The starting design is a 64-residue minibinder set against a plant homolog of the transcription elongation factor SPT4. No assay lies behind what follows: the structures and all effects on binding are a model's predictions.

Target: MGSAPAQIPTSFGHELRACLRCRLVKTYDQFRDAGCENCPFFKMEEDHERIVEVTTPNFNGIISVMDPSRSWAARWLRIGKFAPGCYTLAVSEPLTEEMQHVCQEERVQYVPPKRM

Starting design: HEIVDITQKNPPPRSRARRYMRRFMRELRRDGFRILSGRVRGNRIIIRARNPEGELMIFIVPLQ

Backbone model:
């Protein structure tokens, strides 16, 4: 079976958060219930402190990407290898150093946000 | 061509549309796009640009 899509946000209000590594956008409850589909190593399910640590409400712009491997926009945003889903264009803060080390240990790419 | 429809939690108000558009176009140029046009039409910003591979892309950004 090919890449399974991530959950799609159930609403577009203040409860939206973005994953600080992959920029996937879901509600807080969706992150609590299923974590980030691209970043299972964060182990945020049912862990409020971890959710707040690895996701952020501070992001700008959302696109929906149905076929990330075929979208130039997805390649431009460095989400071409991630699950289909909703992604923010930018987050305003980086992962903590501790969580950046987790990415290194898992041998996954982490790119800090650009200066705004 | 590719259409990039951008949703926002807090869309910019129309009074700030040109400022937002200029900032967005500046970021696109930084990433190698060639801007063909930028227009405010109704409650939307519409930017037409060619990506670094020369393909047309159309960015649509909603306003309040």
């Amino acid at each position: 079976m090919g890449s399974a899509p991530a959950q799609i946000p159930t609403s577009f209000g203040h409860e939206l958060r973005a994953c600080l590594r992959c920029r996937l956008v879901k509600t807080y409850d969706q992150f609590r219930d299923a974590g980030c589909e691209n970043c299972p190593f964060f182990k945020m399910e049912e862990d409020h402190e971890r959710i707040v640590e690895v996701t952020t409400p501070n992001f700008n712009g959302i696109i929906s990407v149905m076929d990330p491997s075929r979208s130039w926009a997805a390649r431009w945003l460095r989400i071409g290898k991630f699950a289909p889903g909703c992604y923010t264009l930018a987050v305003s803060e980086p992962l903590t150093e501790e969580m950046q080390h987790v990415c290194q240990e898992e041998r996954v790419q982490y790119v800090p946000p650009k200066r705004m | 061509h590719e259409i990039v429809d951008i949703t926002q939690k807090n869309p910019p108000p129309r009074s700030r549309a040109r400022r937002y558009m200029r900032r967005f176009m500046r970021e696109l140029r930084r990433d190698g796009f060639r801007i063909l046009s930028g227009r405010v039409r109704g409650n939307r910003i519409i930017i037409r640009a060619r990506n670094p591979e020369g393909e047309l892309m159309i960015f649509i950004v909603p306003l309040q």

The binder's first strand runs alongside a target strand, with T7 pairing backbone to backbone with target I62. Nearby, binder I6 rests on target G61 and L89, and binder K9 reaches target P57 and F59. A second patch surrounds W72, A73 and W76 on a target helix, which meets binder E2, L28, D31, F33, N51, P52, E53, M57 and F59. Every substitution below is in the binder.

## Positions 6 and 7

What happens if I6→V and T7→P enter the first strand together? Predicted affinity falls sharply, and the model cannot place the binder reliably. Valine offers less surface to target G61 and L89, while proline lacks the backbone NH used in strand pairing. Disrupted pairing with target I62 is a plausible cause, though the two effects cannot be separated.

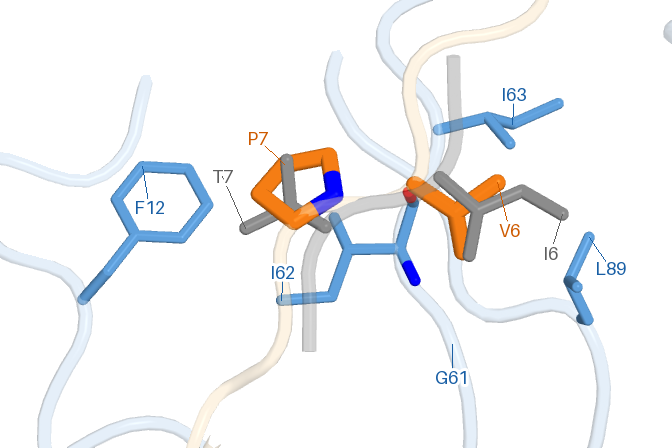
I6→V and T7→P near target G61, I62 and L89, with old side chains in gray, new ones in orange and target residues in blue. Only one of the repeated predictions is pictured each time, with dashes for its possible hydrogen bonds; the description keeps to bonds found in a majority of the models.

## Positions 7 and 23

How do T7→Y and R23→E fare? Predicted affinity is about unchanged. Tyrosine keeps the backbone hydrogen bond to target I62, and helix position 23 has no lasting target contact with either charge. The starting design remains the working design.

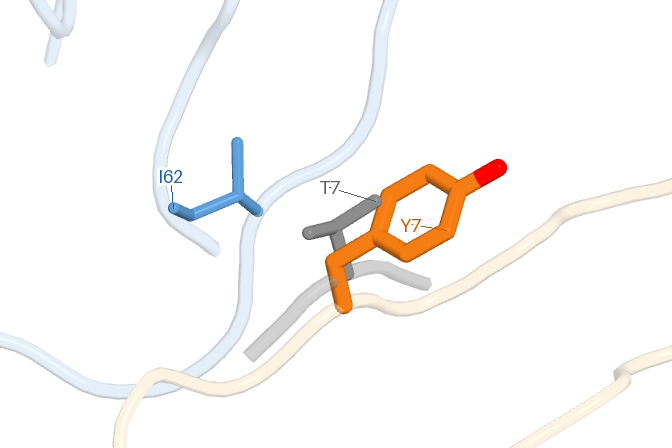
T7→Y beside target I62.

## Positions 2 and 7

What about E2→W with T7→L? The pair is expected to reduce affinity, and no dependable pose emerges. In the first strand, E2 hydrogen-bonds to target S71 and to the backbone of target W72 and A73. Tryptophan cannot accept those bonds as a carboxylate does, which may matter more than the leucine, whose backbone could still pair.

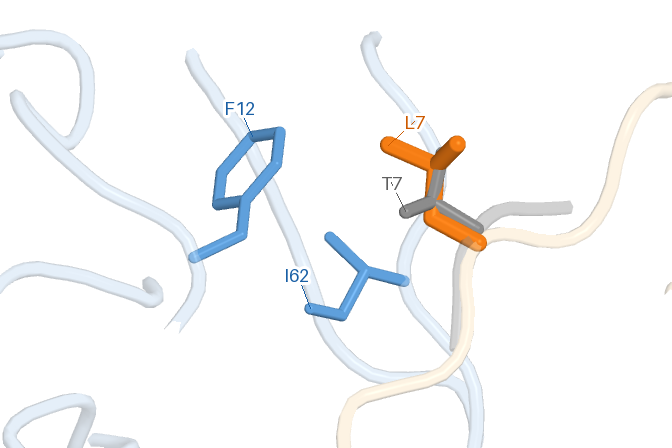
T7→L near target F12 and I62.

## Positions 33 and 57

Can F33→M and M57→Y serve against the target helix? Predicted affinity falls, and the binder's placement becomes uncertain. Loop residue F33 lay against target W72 and W76, and M57, in the fourth strand, against target W72 and A73. Losing a flat ring at one site or adding a rigid one at the other could spoil that fit.

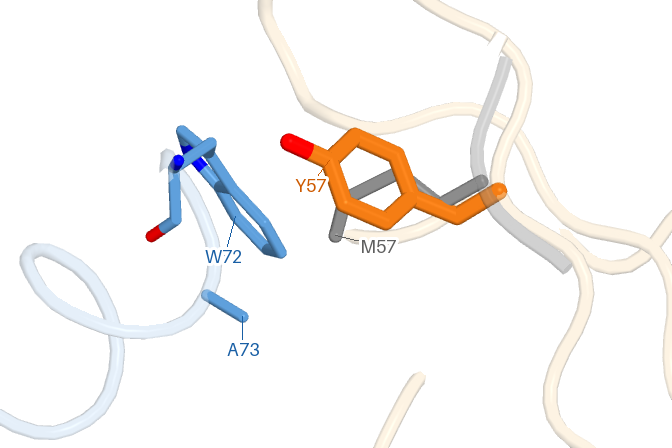
M57→Y near target W72 and A73.

## Position 24

What does F24→E do in the binder's helix? It is expected to reduce affinity. Phenylalanine only grazes target L89, and glutamate only grazes target N60, so the contacts explain little. Perhaps the ring supports the binder's own core, where a charge would be unwelcome.

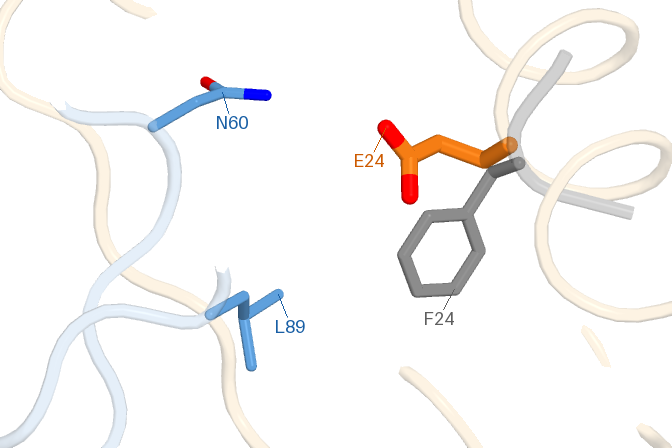
F24→E near target N60 and L89.

## Position 8

Does Q8→N, a shortening by one carbon, matter? Yes, predicted affinity rises. Glutamine in this loop merely brushes target N60 and G61, whereas asparagine hydrogen-bonds to the backbone of G61. The shorter side chain seems to put its amide at a suitable distance. This variant becomes the working design.

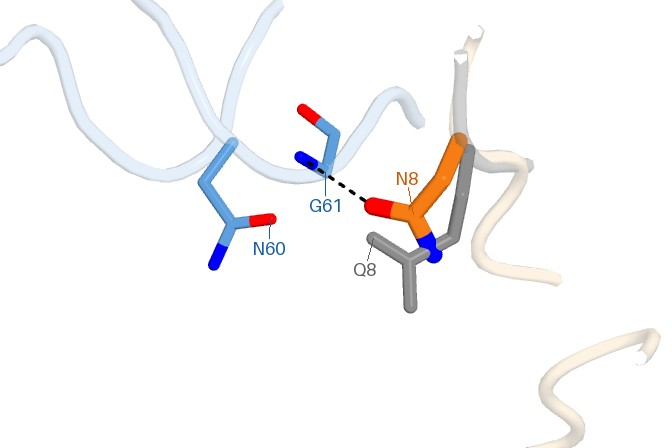
Q8→N beside target N60 and G61.

## Positions 2 and 7 again

Where do E2→T and T7→W lead? To a steep fall in predicted affinity. Tryptophan keeps the backbone bond to target I62, but loses the packing on target F12 that T7 has in the working design. Threonine at position 2 holds none of glutamate's contacts with target S71, W72 and A73, probably for lack of reach and charge. A new bond from binder K9 to the backbone of target L16 evidently does not compensate.

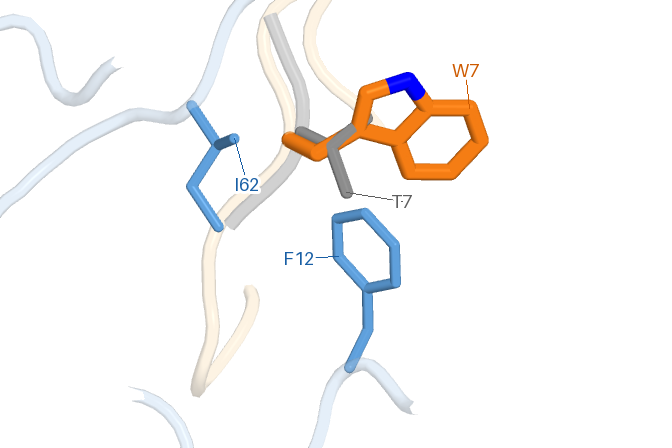
T7→W near target F12 and I62.

## Position 55

What comes of E55→L in the fourth strand? Predicted affinity holds roughly level. Leucine packs against target W72, which glutamate scarcely reached, so an added hydrophobic contact need not bring a gain. The working design keeps E55.

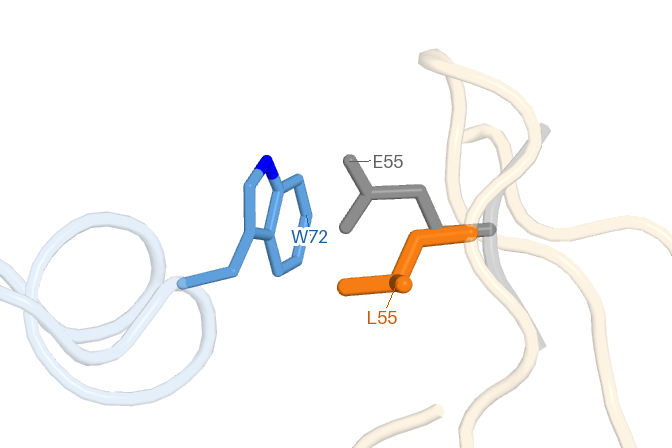
E55→L beside target W72.

## Positions 7 and 53

And if T7→Y is paired with E53→D? This combination is expected to enhance affinity, and both substitutions join the working design. Tyrosine preserves the pairing with target I62, though not threonine's packing on target F12. Loop residue D53 retains the hydrogen bond to target W72, but gives up glutamate's packing there and its salt bridge to target R75.

These losses do not explain a gain. The earlier neutral variant containing Y7 hints at aspartate, but it also carried E23 and lacked N8, so neither substitution can take the credit.

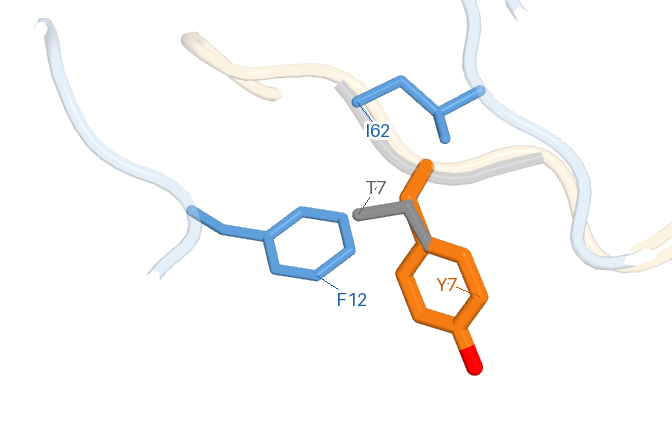
T7→Y near target F12 and I62.

## Positions 2 and 28

How does the design take E2→D with L28→P? Predicted affinity drops a long way, with no trustworthy pose. Aspartate keeps the charge but shortens the reach toward target S71, W72 and A73. Proline removes the leucine that lay against target W76, and probably distorts the binder's helix too.

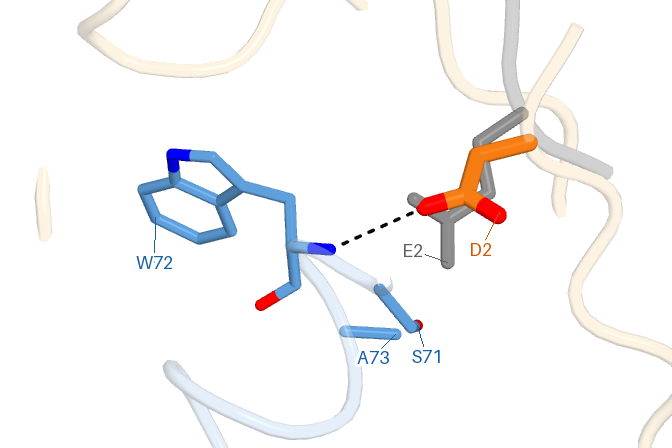
E2→D near target S71, W72 and A73.

## Position 57

Is M57→I an even exchange of hydrophobic residues? No, it is expected to reduce affinity greatly. Isoleucine still meets target W72 but loses A73. Binder E2 also stops packing on target S71, and binder P52 and D53 lose their packing and hydrogen bond, respectively, with target W72. A side chain branched near the backbone seems to unsettle a patch that flexible methionine fits.

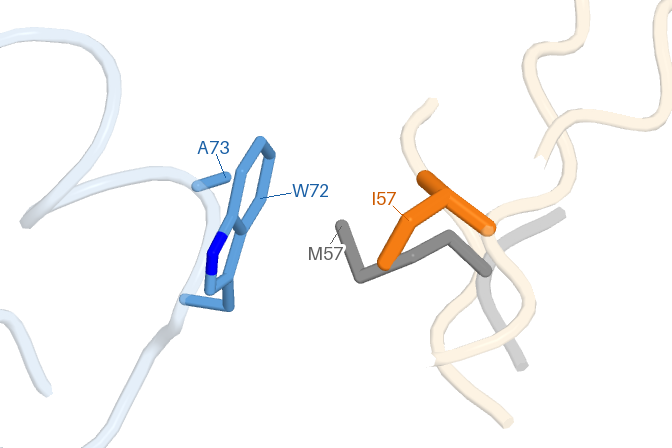
M57→I beside target W72 and A73.

## Position 53

What follows from D53→F? Predicted affinity declines. The ring packs against target W72 and R75 but cannot make aspartate's hydrogen bond to W72. A small polar acceptor appears to suit this loop better than added nonpolar surface.

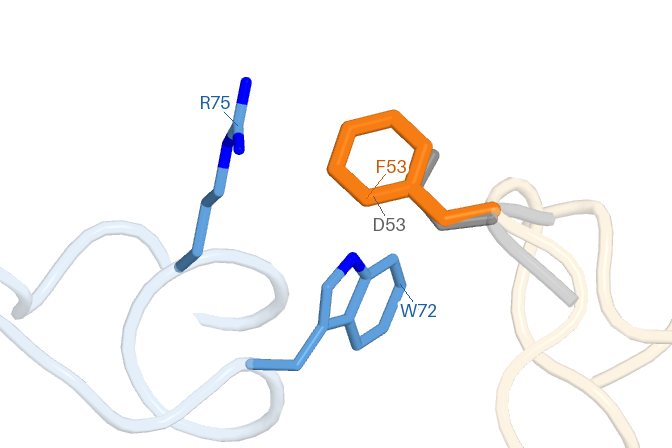
D53→F beside target W72 and R75.

## Positions 6 and 55

What do I6→R and E55→A do together? They are expected to reduce affinity severely, and the pose is left unresolved. Arginine brings a long, charged side chain to where isoleucine rested on target G61 and L89. That is the likelier cause, since E55 has little contact with target W72 and its position tolerated leucine.

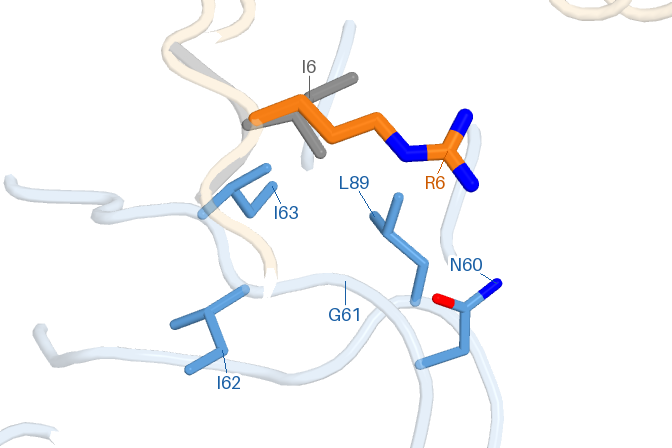
I6→R near target G61, I62, I63 and L89.

## Positions 2 and 51

Is there room for E2→Y and N51→R? Predicted affinity falls heavily, and the model finds no convincing placement. Tyrosine removes the carboxylate that bonded to target S71, W72 and A73. Arginine replaces a compact third-strand residue lying against target W72, and might crowd it. Either could be responsible.

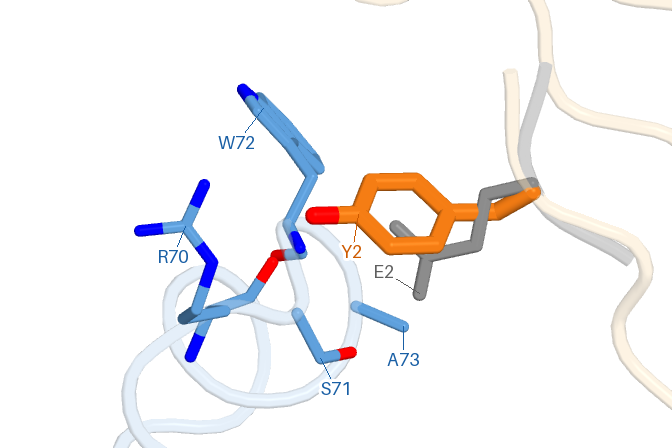
E2→Y near target S71, W72 and A73, with the variant laid onto the earlier design's pose.

## Positions 2 and 28 again

What if E2→D comes with L28→I? Predicted affinity falls. Isoleucine still packs on target W76, but aspartate only skims target W72 and makes none of glutamate's hydrogen bonds. This suggests that position 2 needs length as well as charge, although isoleucine may share in the loss.

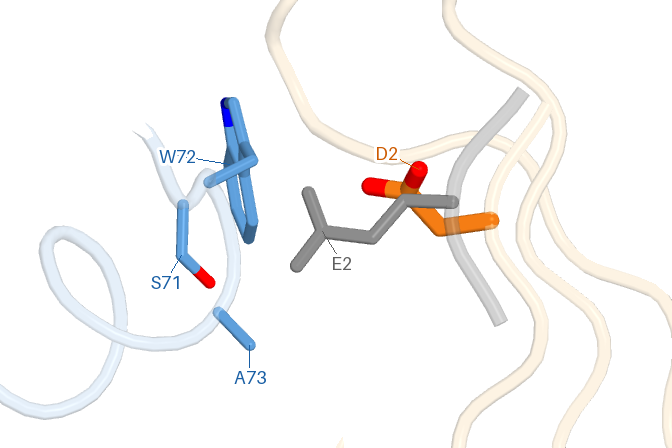
E2→D near target S71, W72 and A73.

## Position 8 again

How does N8→P play out in the loop? It is expected to reduce affinity. Proline makes only glancing contact with target G61 and cannot donate a hydrogen bond to its backbone. Neighboring K9 also loses the packing on target L16 it has in the working design, perhaps because the loop shifts.

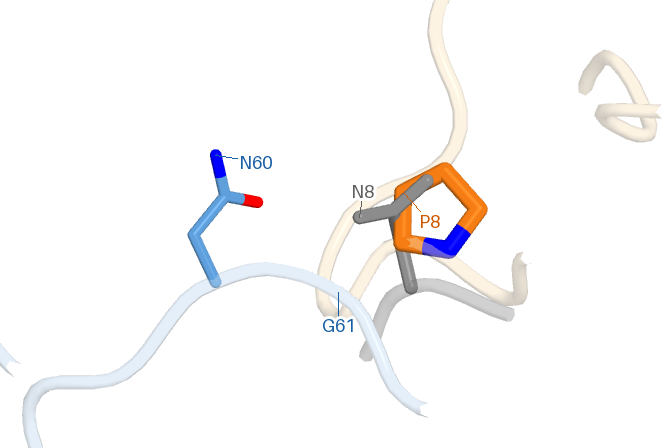
N8→P near target N60 and G61.

## Positions 3 and 62

What is the effect of I3→V and P62→F? Predicted affinity rises, and both are carried forward. Neither position, in the binder's first and fourth strands respectively, touches the target consistently before or after. Binder Y7, however, now packs on target F12. The pair may act indirectly by adjusting the binder's sheet, with each one's share unknown.

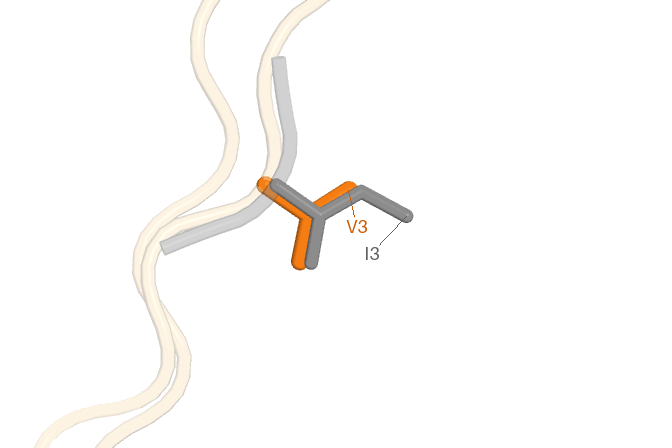
I3→V, with no target residue close enough to be drawn.

## What the target asks of a binder

The best design overall carries I3→V, T7→Y, Q8→N, E53→D and P62→F. Its predicted affinity is far above that of the start, and its interface is modelled with confidence.

Final design: HEVVDIYNKNPPPRSRARRYMRRFMRELRRDGFRILSGRVRGNRIIIRARNPDGELMIFIVFLQ

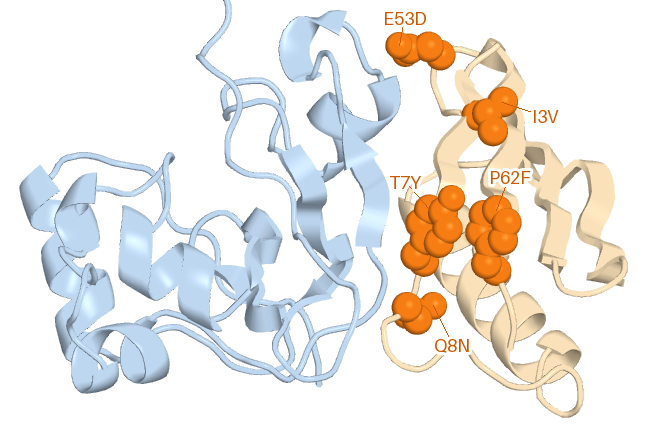
The final complex, with the target in pale blue, the binder in pale orange and side chains that differ from the start as orange spheres.

Along the target's strand, the predictions favor a hydrophobic I6 against target L89, a backbone at position 7 free to pair with target I62, and the short amide of N8 bonding to target G61. Binder V4, Y7 and K9 extend this patch to target I63, F12 and F59, respectively.

At the target's helix, they favor the long carboxylate of E2 for target S71, W72 and A73, although position 2 was never changed alone. They also favor flexible, unbranched M57 against target W72 and A73, and a hydrogen-bond acceptor such as D53 for target W72. Binder L28, F33 and F59 provide nonpolar cover for target W76, while binder D31 hydrogen-bonds to it and forms a salt bridge with target K114.

The predictions argue against proline at 8, isoleucine at 57, phenylalanine at 53 and glutamate at 24. Less certainly, because these changes came in pairs, they discourage replacing E2, putting a charge at 6, or placing proline at 7 or 28.